A valine on a helix of bacterial L-ribulose-5-phosphate 4-epimerase lies at the centre of the site that this nanobody is modelled to cover. Beside it are a glycine, nonpolar side chains, several basic residues and the loop that follows the helix.

Target sequence: MAWAQAARPLPLLGTTHADSLHIDVPCTDFMNAAAIEGGYEIETGRQIVKTFARLSPGEVEMVLVAGHGPFTWGATPEKAVQNSVLLEELARMACLTLQINPHASRLPQTLIDKHYQRKHGPGAYYGQSGKV

Starting nanobody, numbered sequentially along the chain: QVQLQESGGGLVQAGGSLRLSCTTSGRTDKISALSWFRQAPGEEREFVGAIQLYDGSTYYADSVKGRFTISRDNAKNTFYLQMNSLKTEDTAVYYCAALLFAPEGGGSLYQYWGQGTQVTVSS

In silico complex, binder last:
């Protein structure tokens, strides 16, 4: 995915993104050559840990590994697949948004909070049956 | 499952020092990183610093770099946040959070939070 190759977070440009995450999709730092030689998979995990140690993301279940690609997970296999599909769609929408307006900025914080709280806050009901 | 308890908060004069503790219990052998966050009234929770357990490396927010230090007890169940040269802006509830990451089988990432401890810096 081009976002991981660009080594930057996937910006929160749309309400579909805000419905699921209240932050940009995180991106790790690049692994250095010595770390890669010592174990690529181990170093990937260490970069993910470093990235998330700085965050209080709530239920963020996705990350971009710089130069490698997307990682997604979930409490169930179905959720992990849903997150993978979502991440691909968010990346595509962000690319298209920036093609239309290269100066597009992050959604205003009040709009992000409104959409995220509707789905994840007290009294959430946006097409969902409950908190489980 | 990891349980976290912060302690050591209190009232301190600007320019003073305070040490917070985060005691961990449960499946502590699986902790990958331990982080400190803080939240002032009416503000969003902000990152303060973290320690990665695999090599002991530490990372700090720019606002506290050079003044705060994270360390670990050799017994492995307690982490410290040493806060020096405190400013009134450091007034907040301080939280520790443990990050568990299991990369096998597609990865699993869990974050557990303590209840917080109040730090008040008076002028």
């Amino acid at each position: 995915m081009a976002w991981a190759q660009a080594a930057r977070p996937l910006p929160l440009l749309g309400t579909t993104h805000a419905d699921s995450l209240h932050i940009d999709v995180p991106c790790t730092d690049f692994m250095n050559a010595a770390a890669i030689e010592g174990g690529y998979e181990i170093e990937t995990g260490r970069q993910i840990v470093k990235t998330f140690a700085r965050l209080s993301p709530g239920e963020v279940e996705m990350v971009l590994v710089a130069g490698h690609g997307p990682f997604t997970w979930g409490a169930t296999p179905e959720k992990a697949v849903q997150n993978s599909v979502l991440l691909e769609e968010l990346a595509r929408m962000a690319c298209l948004t920036l093609q239309i307006n290269p100066h597009a900025s992050r959604l205003p914080q009040t709009l992000i909070d409104k959409h995220y709280q509707r789905k994840h806050g007290p009294g959430a009901y946006y097409g969902q049956s409950g908190k489980v | 499952q990891v349980q976290l308890q912060e302690s050591g908060g209190g009232l301190v004069q600007a320019g003073g020092s305070l040490r917070l503790s985060c005691t961990t219990s449960g499946r502590t052998d699986k902790i990958s990183a331990l982080s400190w966050f803080r939240q002032a009234p009416g503000e969003e929770r902000e990152f303060v610093g973290a320690i990665q357990l695999y090599d002991g490396s530490t990372y700090y927010a720019d606002s506290v770099k050079g003044r705060f230090t994270i360390s670990r007890d050799n017994a492995k169940n307690t982490f410290y946040l040493q806060m020096n040269s405190l400013k009134t802006e450091d007034t907040a509830v301080y939280y520790c959070a443990a990050l568990l990451f299991a990369p096998e089988g597609g990865g699993s990432l869990y974050q557990y939070w303590g209840q917080g401890t109040q730090v008040t810096v008076s002028s």

All structures and outcomes here come from computational prediction, not from measurement.

The valine is target Val49, approached at the outset by binder Ser32 in CDR1 and Leu99 and Phe101 in CDR3. CDR2 lies against target Arg46 and Lys50, while framework aromatics cover the end of the helix. Each mutant is made from and compared with the best design so far, called the reference.

## Mutant 1: Y54E/L99M

The predicted outcome of Y54E/L99M is a large loss of binding. In the reference, binder Tyr54 rests on target Arg46, and binder Leu99 on target Val49 and Phe52. The mutant cannot be placed reliably, so its contacts offer no explanation, and neither mutation is kept.

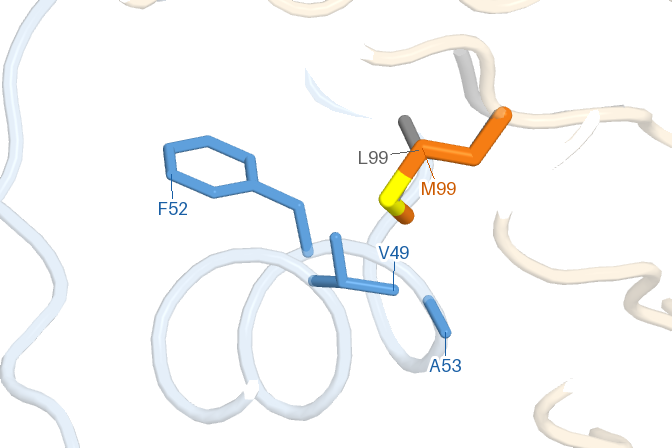
L99M laid onto the reference pose, with the old side chain gray, the new one orange, and target Val49, Phe52 and Ala53 blue. Dashes in these pictures mark polar contacts in a single prediction; the text follows the consensus of the predictions, so the two can differ.

## Mutant 2: G107F/Y110R

According to the model, G107F/Y110R likely enhances binding. Binder Gly107 only grazes target Trp73, whereas Phe107 lies against target Ile48, Phe71 and Trp73. Position 110 makes no lasting contact before or after. Covering this nonpolar patch is the plausible cause, although the mutations are not tested separately. The mutant becomes the reference.

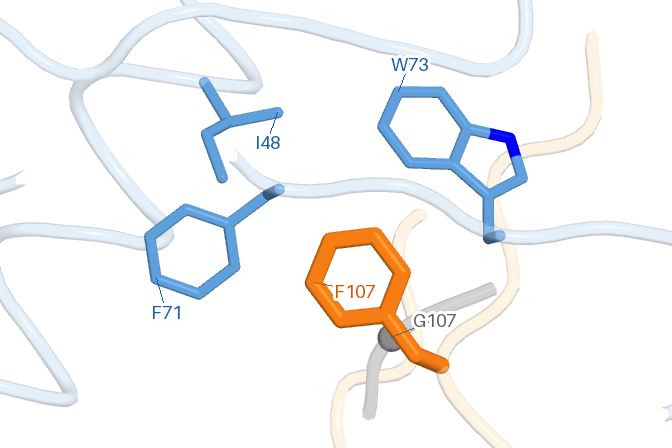
G107F beside target Ile48, Phe71 and Trp73.

## Mutant 3: F107W/Q111L

F107W/Q111L is predicted to give a poorer binder than the reference. Binder Trp107 reaches the same patch as phenylalanine, but Leu111 gives up the glutamine's hydrogen bond to the backbone of target Leu55 and its contact with target Pro57. The missing polar group may account for the decline. The reference stands.

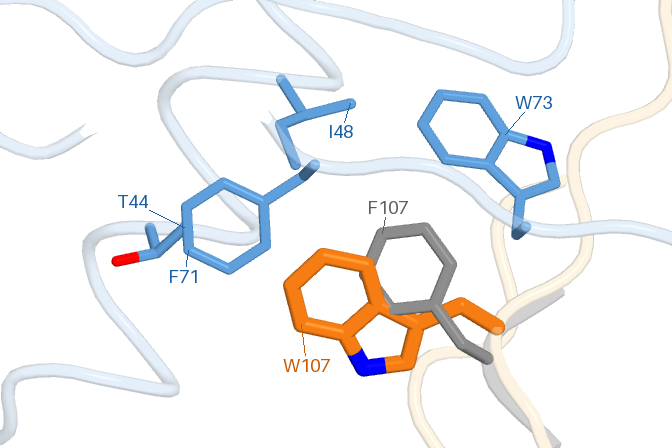
F107W with target Thr44, Ile48, Phe71 and Trp73.

## Mutant 4: Q52L/F101L

With Q52L/F101L, the modelled binder appears to bind about as tightly as before. Binder Leu52 cannot hydrogen-bond to the backbone of target Arg46 as glutamine does, but binder Tyr54 takes over that role, perhaps compensating. Leu101 still covers target Gly45 and Val49, while binder Phe107 trades target Trp73 for Gly45. The pair is not adopted.

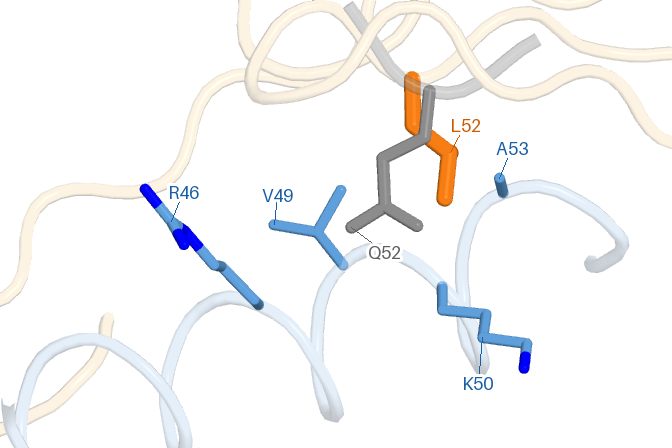
Q52L with target Arg46, Val49, Lys50 and Ala53.

## Mutant 5: Q52L/Q111D

After Q52L/Q111D, the binder is expected to hold the target more tightly than the reference does. The pose shifts, and binder Asp111 hydrogen-bonds to target Ser56, replacing the glutamine's bond to the Leu55 backbone. Binder Tyr54 again bonds to the backbone of target Arg46 and now also meets Val49. Since Q52L brings no gain in its previous pairing, a short acceptor at 111 may be what helps, though this is not isolated. Both mutations are carried forward.

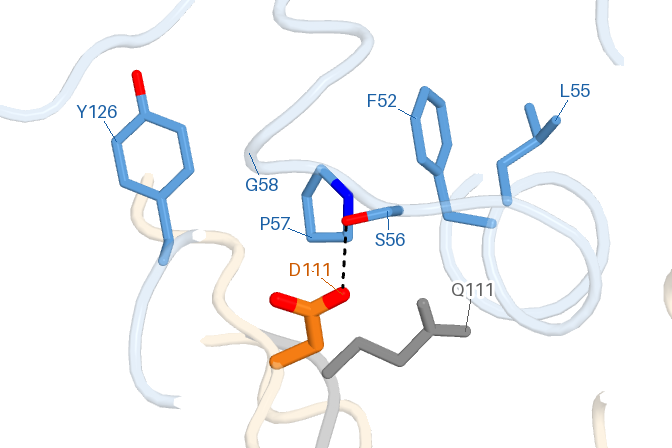
Q111D beside target Leu55, Ser56, Pro57 and Gly58.

## Mutant 6: S32L/F101H

The S32L/F101H mutant is computed to bind less strongly than the reference. Binder Leu32 stays on target Val49, but His101 loses the phenylalanine's hold on target Gly45 and Val49. The binder moves, and its Phe107 and Leu109 both leave target Trp73. A polar ring probably suits this nonpolar helix face poorly. Neither mutation is retained.

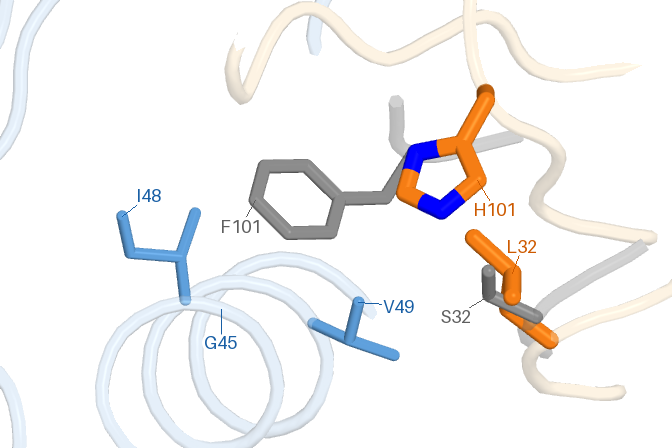
F101H and S32L with target Gly45, Ile48 and Val49.

## Mutant 7: S32Y/F101Y/F107Y/L109I

The computed outcome of S32Y/F101Y/F107Y/L109I is a severe loss of binding, with no dependable pose. The mutations add bulk beside target Val49, put hydroxyls on rings that cover nonpolar surface, and move the branch point of the side chain facing target Phe52, Pro57 and Trp73. Crowding or buried polar groups could be responsible. The set is discarded.

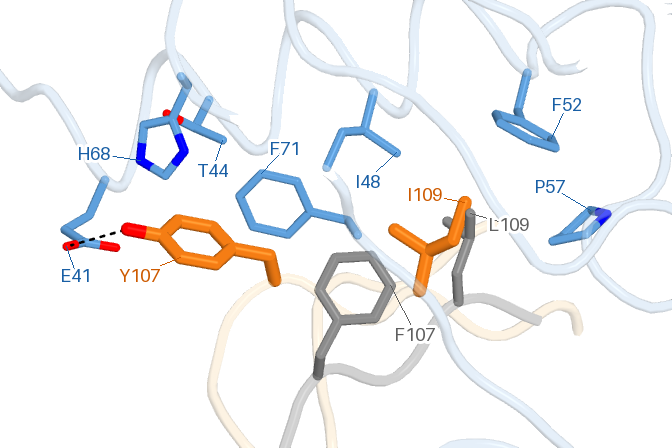
L109I and F107Y with target residues including Ile48, Phe52, Pro57 and Phe71.

## Mutant 8: S32M/F107S/D111G/Y112V

By the model's account, S32M/F107S/D111G/Y112V likely diminishes binding. Binder Ser107 largely vacates the nonpolar patch, and Gly111 loses the hydrogen bond to target Ser56. Binder Met32 remains on target Val49, and position 112 stays disengaged. In the shifted pose, binder Phe37 and Trp113 gain contacts with the target loop, apparently too little to compensate. The reference is unchanged.

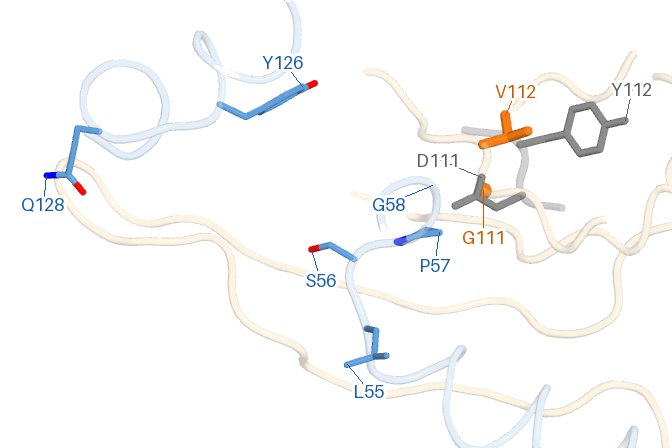
D111G and Y112V with target Leu55 to Gly58, Tyr126 and Gln128.

## Mutant 9: L109V/Y112H

L109V/Y112H gives a binder predicted to be on par with the reference. The shorter Val109 no longer reaches target Phe52 but keeps Pro57 and Trp73, and binder Phe101 picks up target Ile48. Binder His112, like the tyrosine, has no stable partner on the target. Position 109 seems to tolerate some trimming, but the mutations are not taken up.

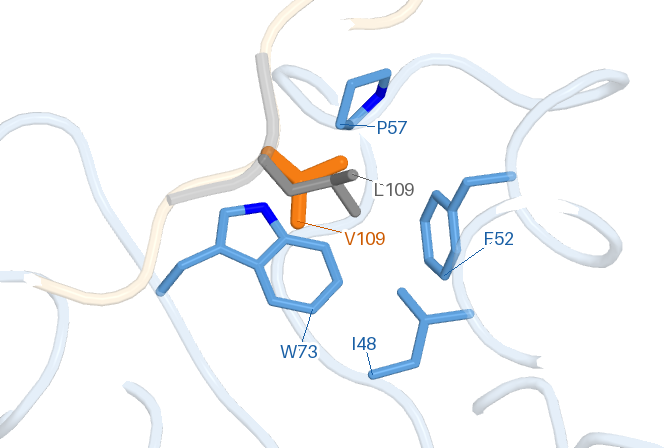
L109V among target Ile48, Phe52, Pro57 and Trp73.

## Mutant 10: L52F/Y54L

With L52F/Y54L, the binder appears in the model to bind less tightly. Its Phe52 spreads over target Val49, Lys50 and Ala53, but its Leu54 loses both target Val49 and the hydrogen bond to the Arg46 backbone. Binder Tyr59 also leaves target Lys50. Wider packing at 52 seemingly cannot repay these losses, and the pair is dropped.

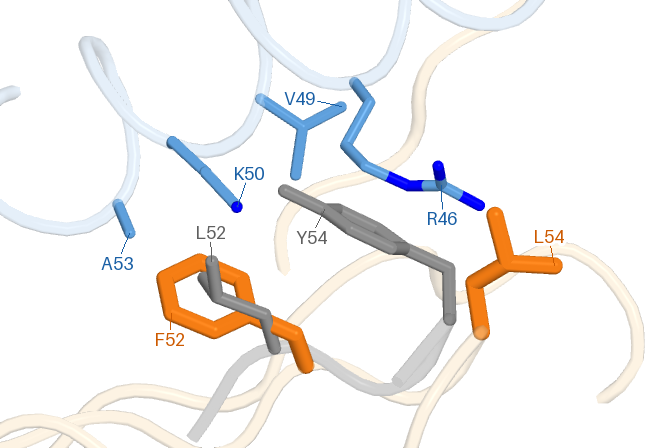
L52F and Y54L with target Arg46, Val49, Lys50 and Ala53.

## Mutant 11: D29S/S32N/F101L/P103M

After D29S/S32N/F101L/P103M, the predicted hold on the target is tighter than that of the reference. Binder Asn32 and Leu101 keep their predecessors' contacts around target Val49, and position 29 remains off the interface. Binder Met103 newly brushes target Glu41, Thr44, Gly45 and Phe71, while binder Asp111 packs less against target Ser56 but keeps its hydrogen bond. These small differences do not clearly explain the gain. All four mutations enter the reference.

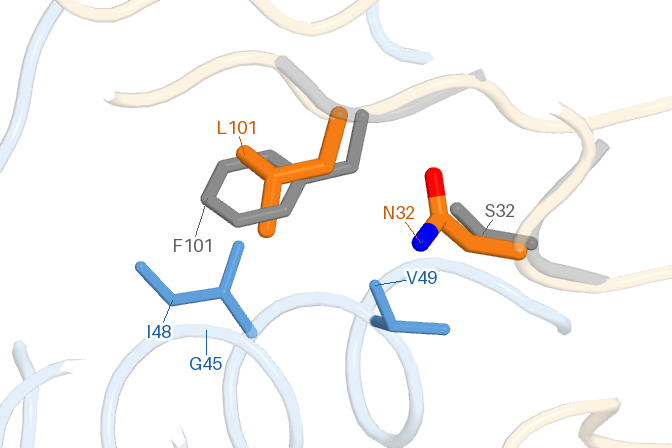
F101L and S32N with target Gly45, Ile48 and Val49.

## Mutant 12: Y54I/Y59D/F107Y/R110F

The Y54I/Y59D/F107Y/R110F mutant is modelled to bind less strongly than the reference. Binder Asp59 leaves target Lys50 for a salt bridge with Arg54, and binder Tyr107 leaves target Trp73 to hydrogen-bond with the backbone of Glu41. Binder Ile54 lacks the tyrosine's hydrogen bond and its contact with target Val49, and binder Phe110 finds no steady partner. The new polar pairings, which cost desolvation, may be worth less than the contacts surrendered. None of the mutations is kept.

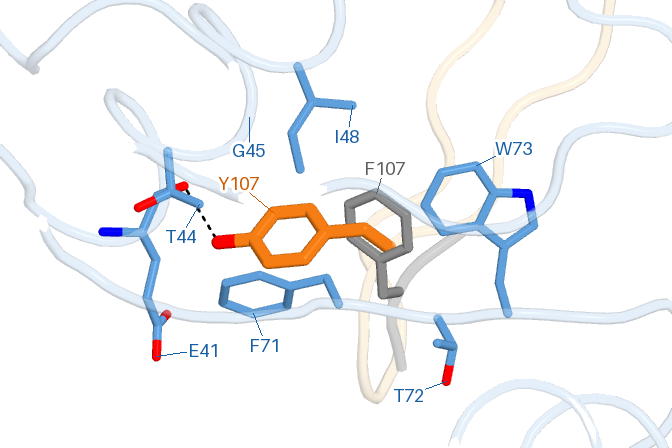
F107Y with target residues including Glu41, Ile48, Phe71 and Trp73.

## Mutant 13: L101F/F107Y

The expected outcome of L101F/F107Y is a loss of binding. The restored binder Phe101 covers target Gly45 and Val49 and adds Ile48. Binder Tyr107 keeps target Ile48 and Phe71 but again loses Trp73. Because Phe101 serves in earlier references, suspicion falls on the hydroxyl at 107, although either mutation could contribute. The reference stays.

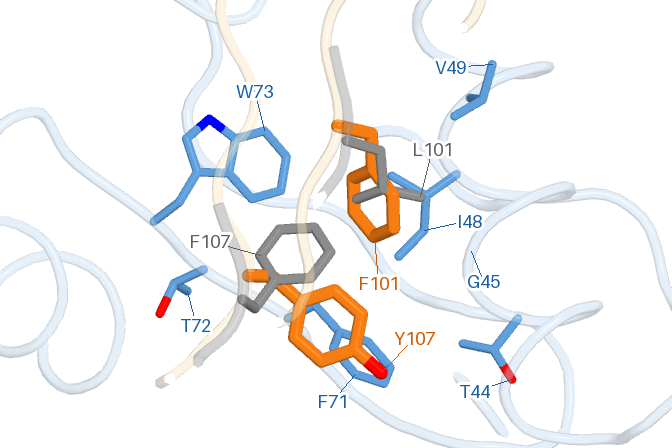
F107Y and L101F with target Gly45, Ile48, Val49, Phe71 and Trp73.

## Mutant 14: S35T/L52M/Y54N/Y59R

From what the model says, S35T/L52M/Y54N/Y59R likely diminishes binding greatly. No trustworthy pose emerges, so the cause is uncertain. The mutations alter binder Ser35, which hydrogen-bonds to the backbone of target Ala53, and strip CDR2 of both tyrosines. They also put a positive charge near target Lys50, where repulsion is plausible. All are set aside.

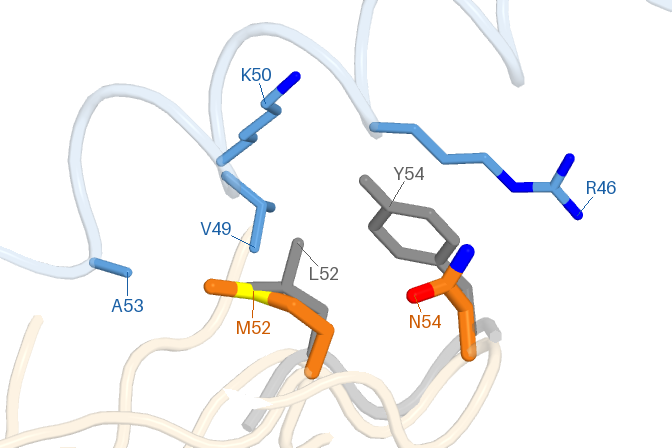
L52M and Y54N with target Arg46, Val49, Lys50 and Ala53.

## Mutant 15: A50Y/D111S

A50Y/D111S yields what is predicted to be a poorer binder than the reference. Binder Tyr50 gains packing against target Ala53 and Arg54, but binder Tyr59 switches from target Lys50 to Arg54, and binder Tyr54 leaves target Val49. Binder Ser111 keeps target Pro57 without bonding to Ser56. Either the CDR2 rearrangement or the lost bond could be at fault, and neither mutation is adopted.

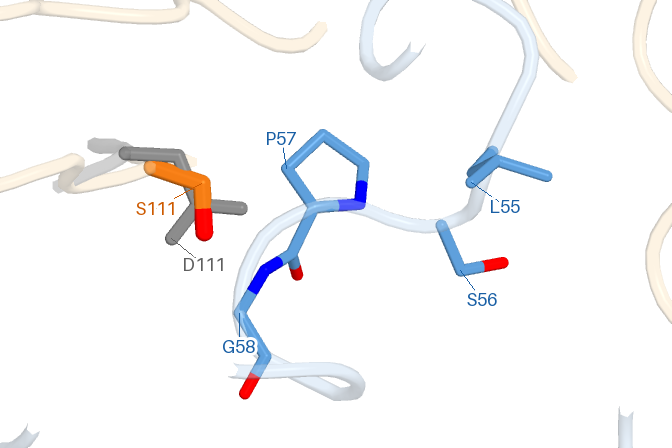
D111S beside target Leu55, Ser56, Pro57 and Gly58.

## Mutant 16: Y59Q/L101R

The Y59Q/L101R mutant is computed to bind far less strongly than the reference, and its position on the target is unresolved. Arginine at 101 would bring a charge onto target Gly45 and Val49, a likely penalty, while Y59Q removes the ring that lies along target Lys50. The reference is retained.

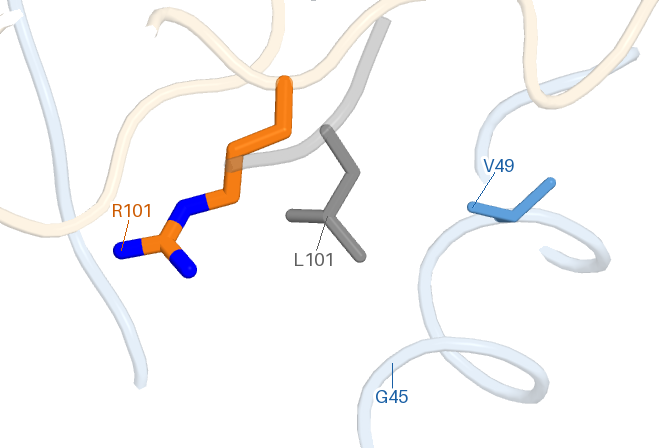
L101R laid onto the reference pose, with target Gly45 and Val49.

## The resulting design

The best design is mutant 11, which carries D29S/S32N/Q52L/F101L/P103M/G107F/Y110R/Q111D. It is predicted to bind far better than the starting nanobody, although its interface is modelled with only moderate confidence.

Final sequence: QVQLQESGGGLVQAGGSLRLSCTTSGRTSKINALSWFRQAPGEEREFVGAILLYDGSTYYADSVKGRFTISRDNAKNTFYLQMNSLKTEDTAVYYCAALLLAMEGGFSLRDYWGQGTQVTVSS

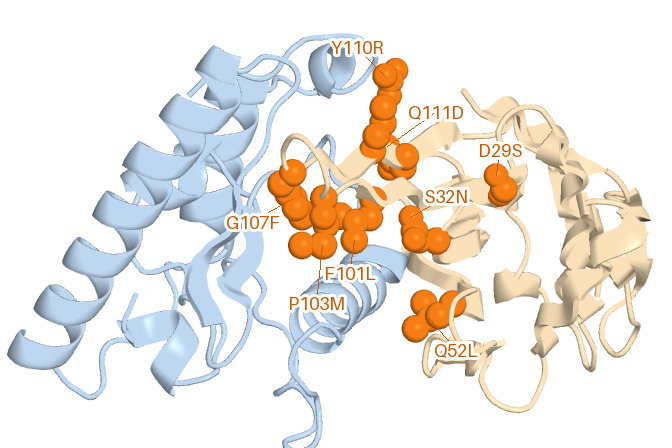
The whole final complex, with the target pale blue, the binder pale orange and the side chains that differ from the start as orange spheres.

## What the target asks of a binder

The predictions favor a nonpolar CDR3 face: phenylalanine at 107 against target Ile48, Phe71 and Trp73, and leucine or phenylalanine at 101 over target Gly45 and Val49. Binder Leu99 and Leu109 extend this surface to target Phe52 and Pro57, with valine apparently tolerated at 109.

Around that core, they favor hydrogen bonds from binder Tyr54 and Ser35 to the backbone of target Arg46 and Ala53, respectively, and between binder Asp111 and target Ser56. Binder Leu52 and Tyr59 lie along target Lys50. In the framework, Phe37 and Phe47 cover target Arg54, and binder Arg45 forms a salt bridge with target Glu59.

The predictions disfavor mutants with polar or charged groups at 101, replacements for Phe107 or Tyr54, or a residue at 111 that makes no hydrogen bond to the target loop. Since every mutant combines mutations, these preferences remain inferences. They suggest covering the nonpolar patch while preserving the surrounding hydrogen bonds, and trading neither for extra bulk or a new salt bridge.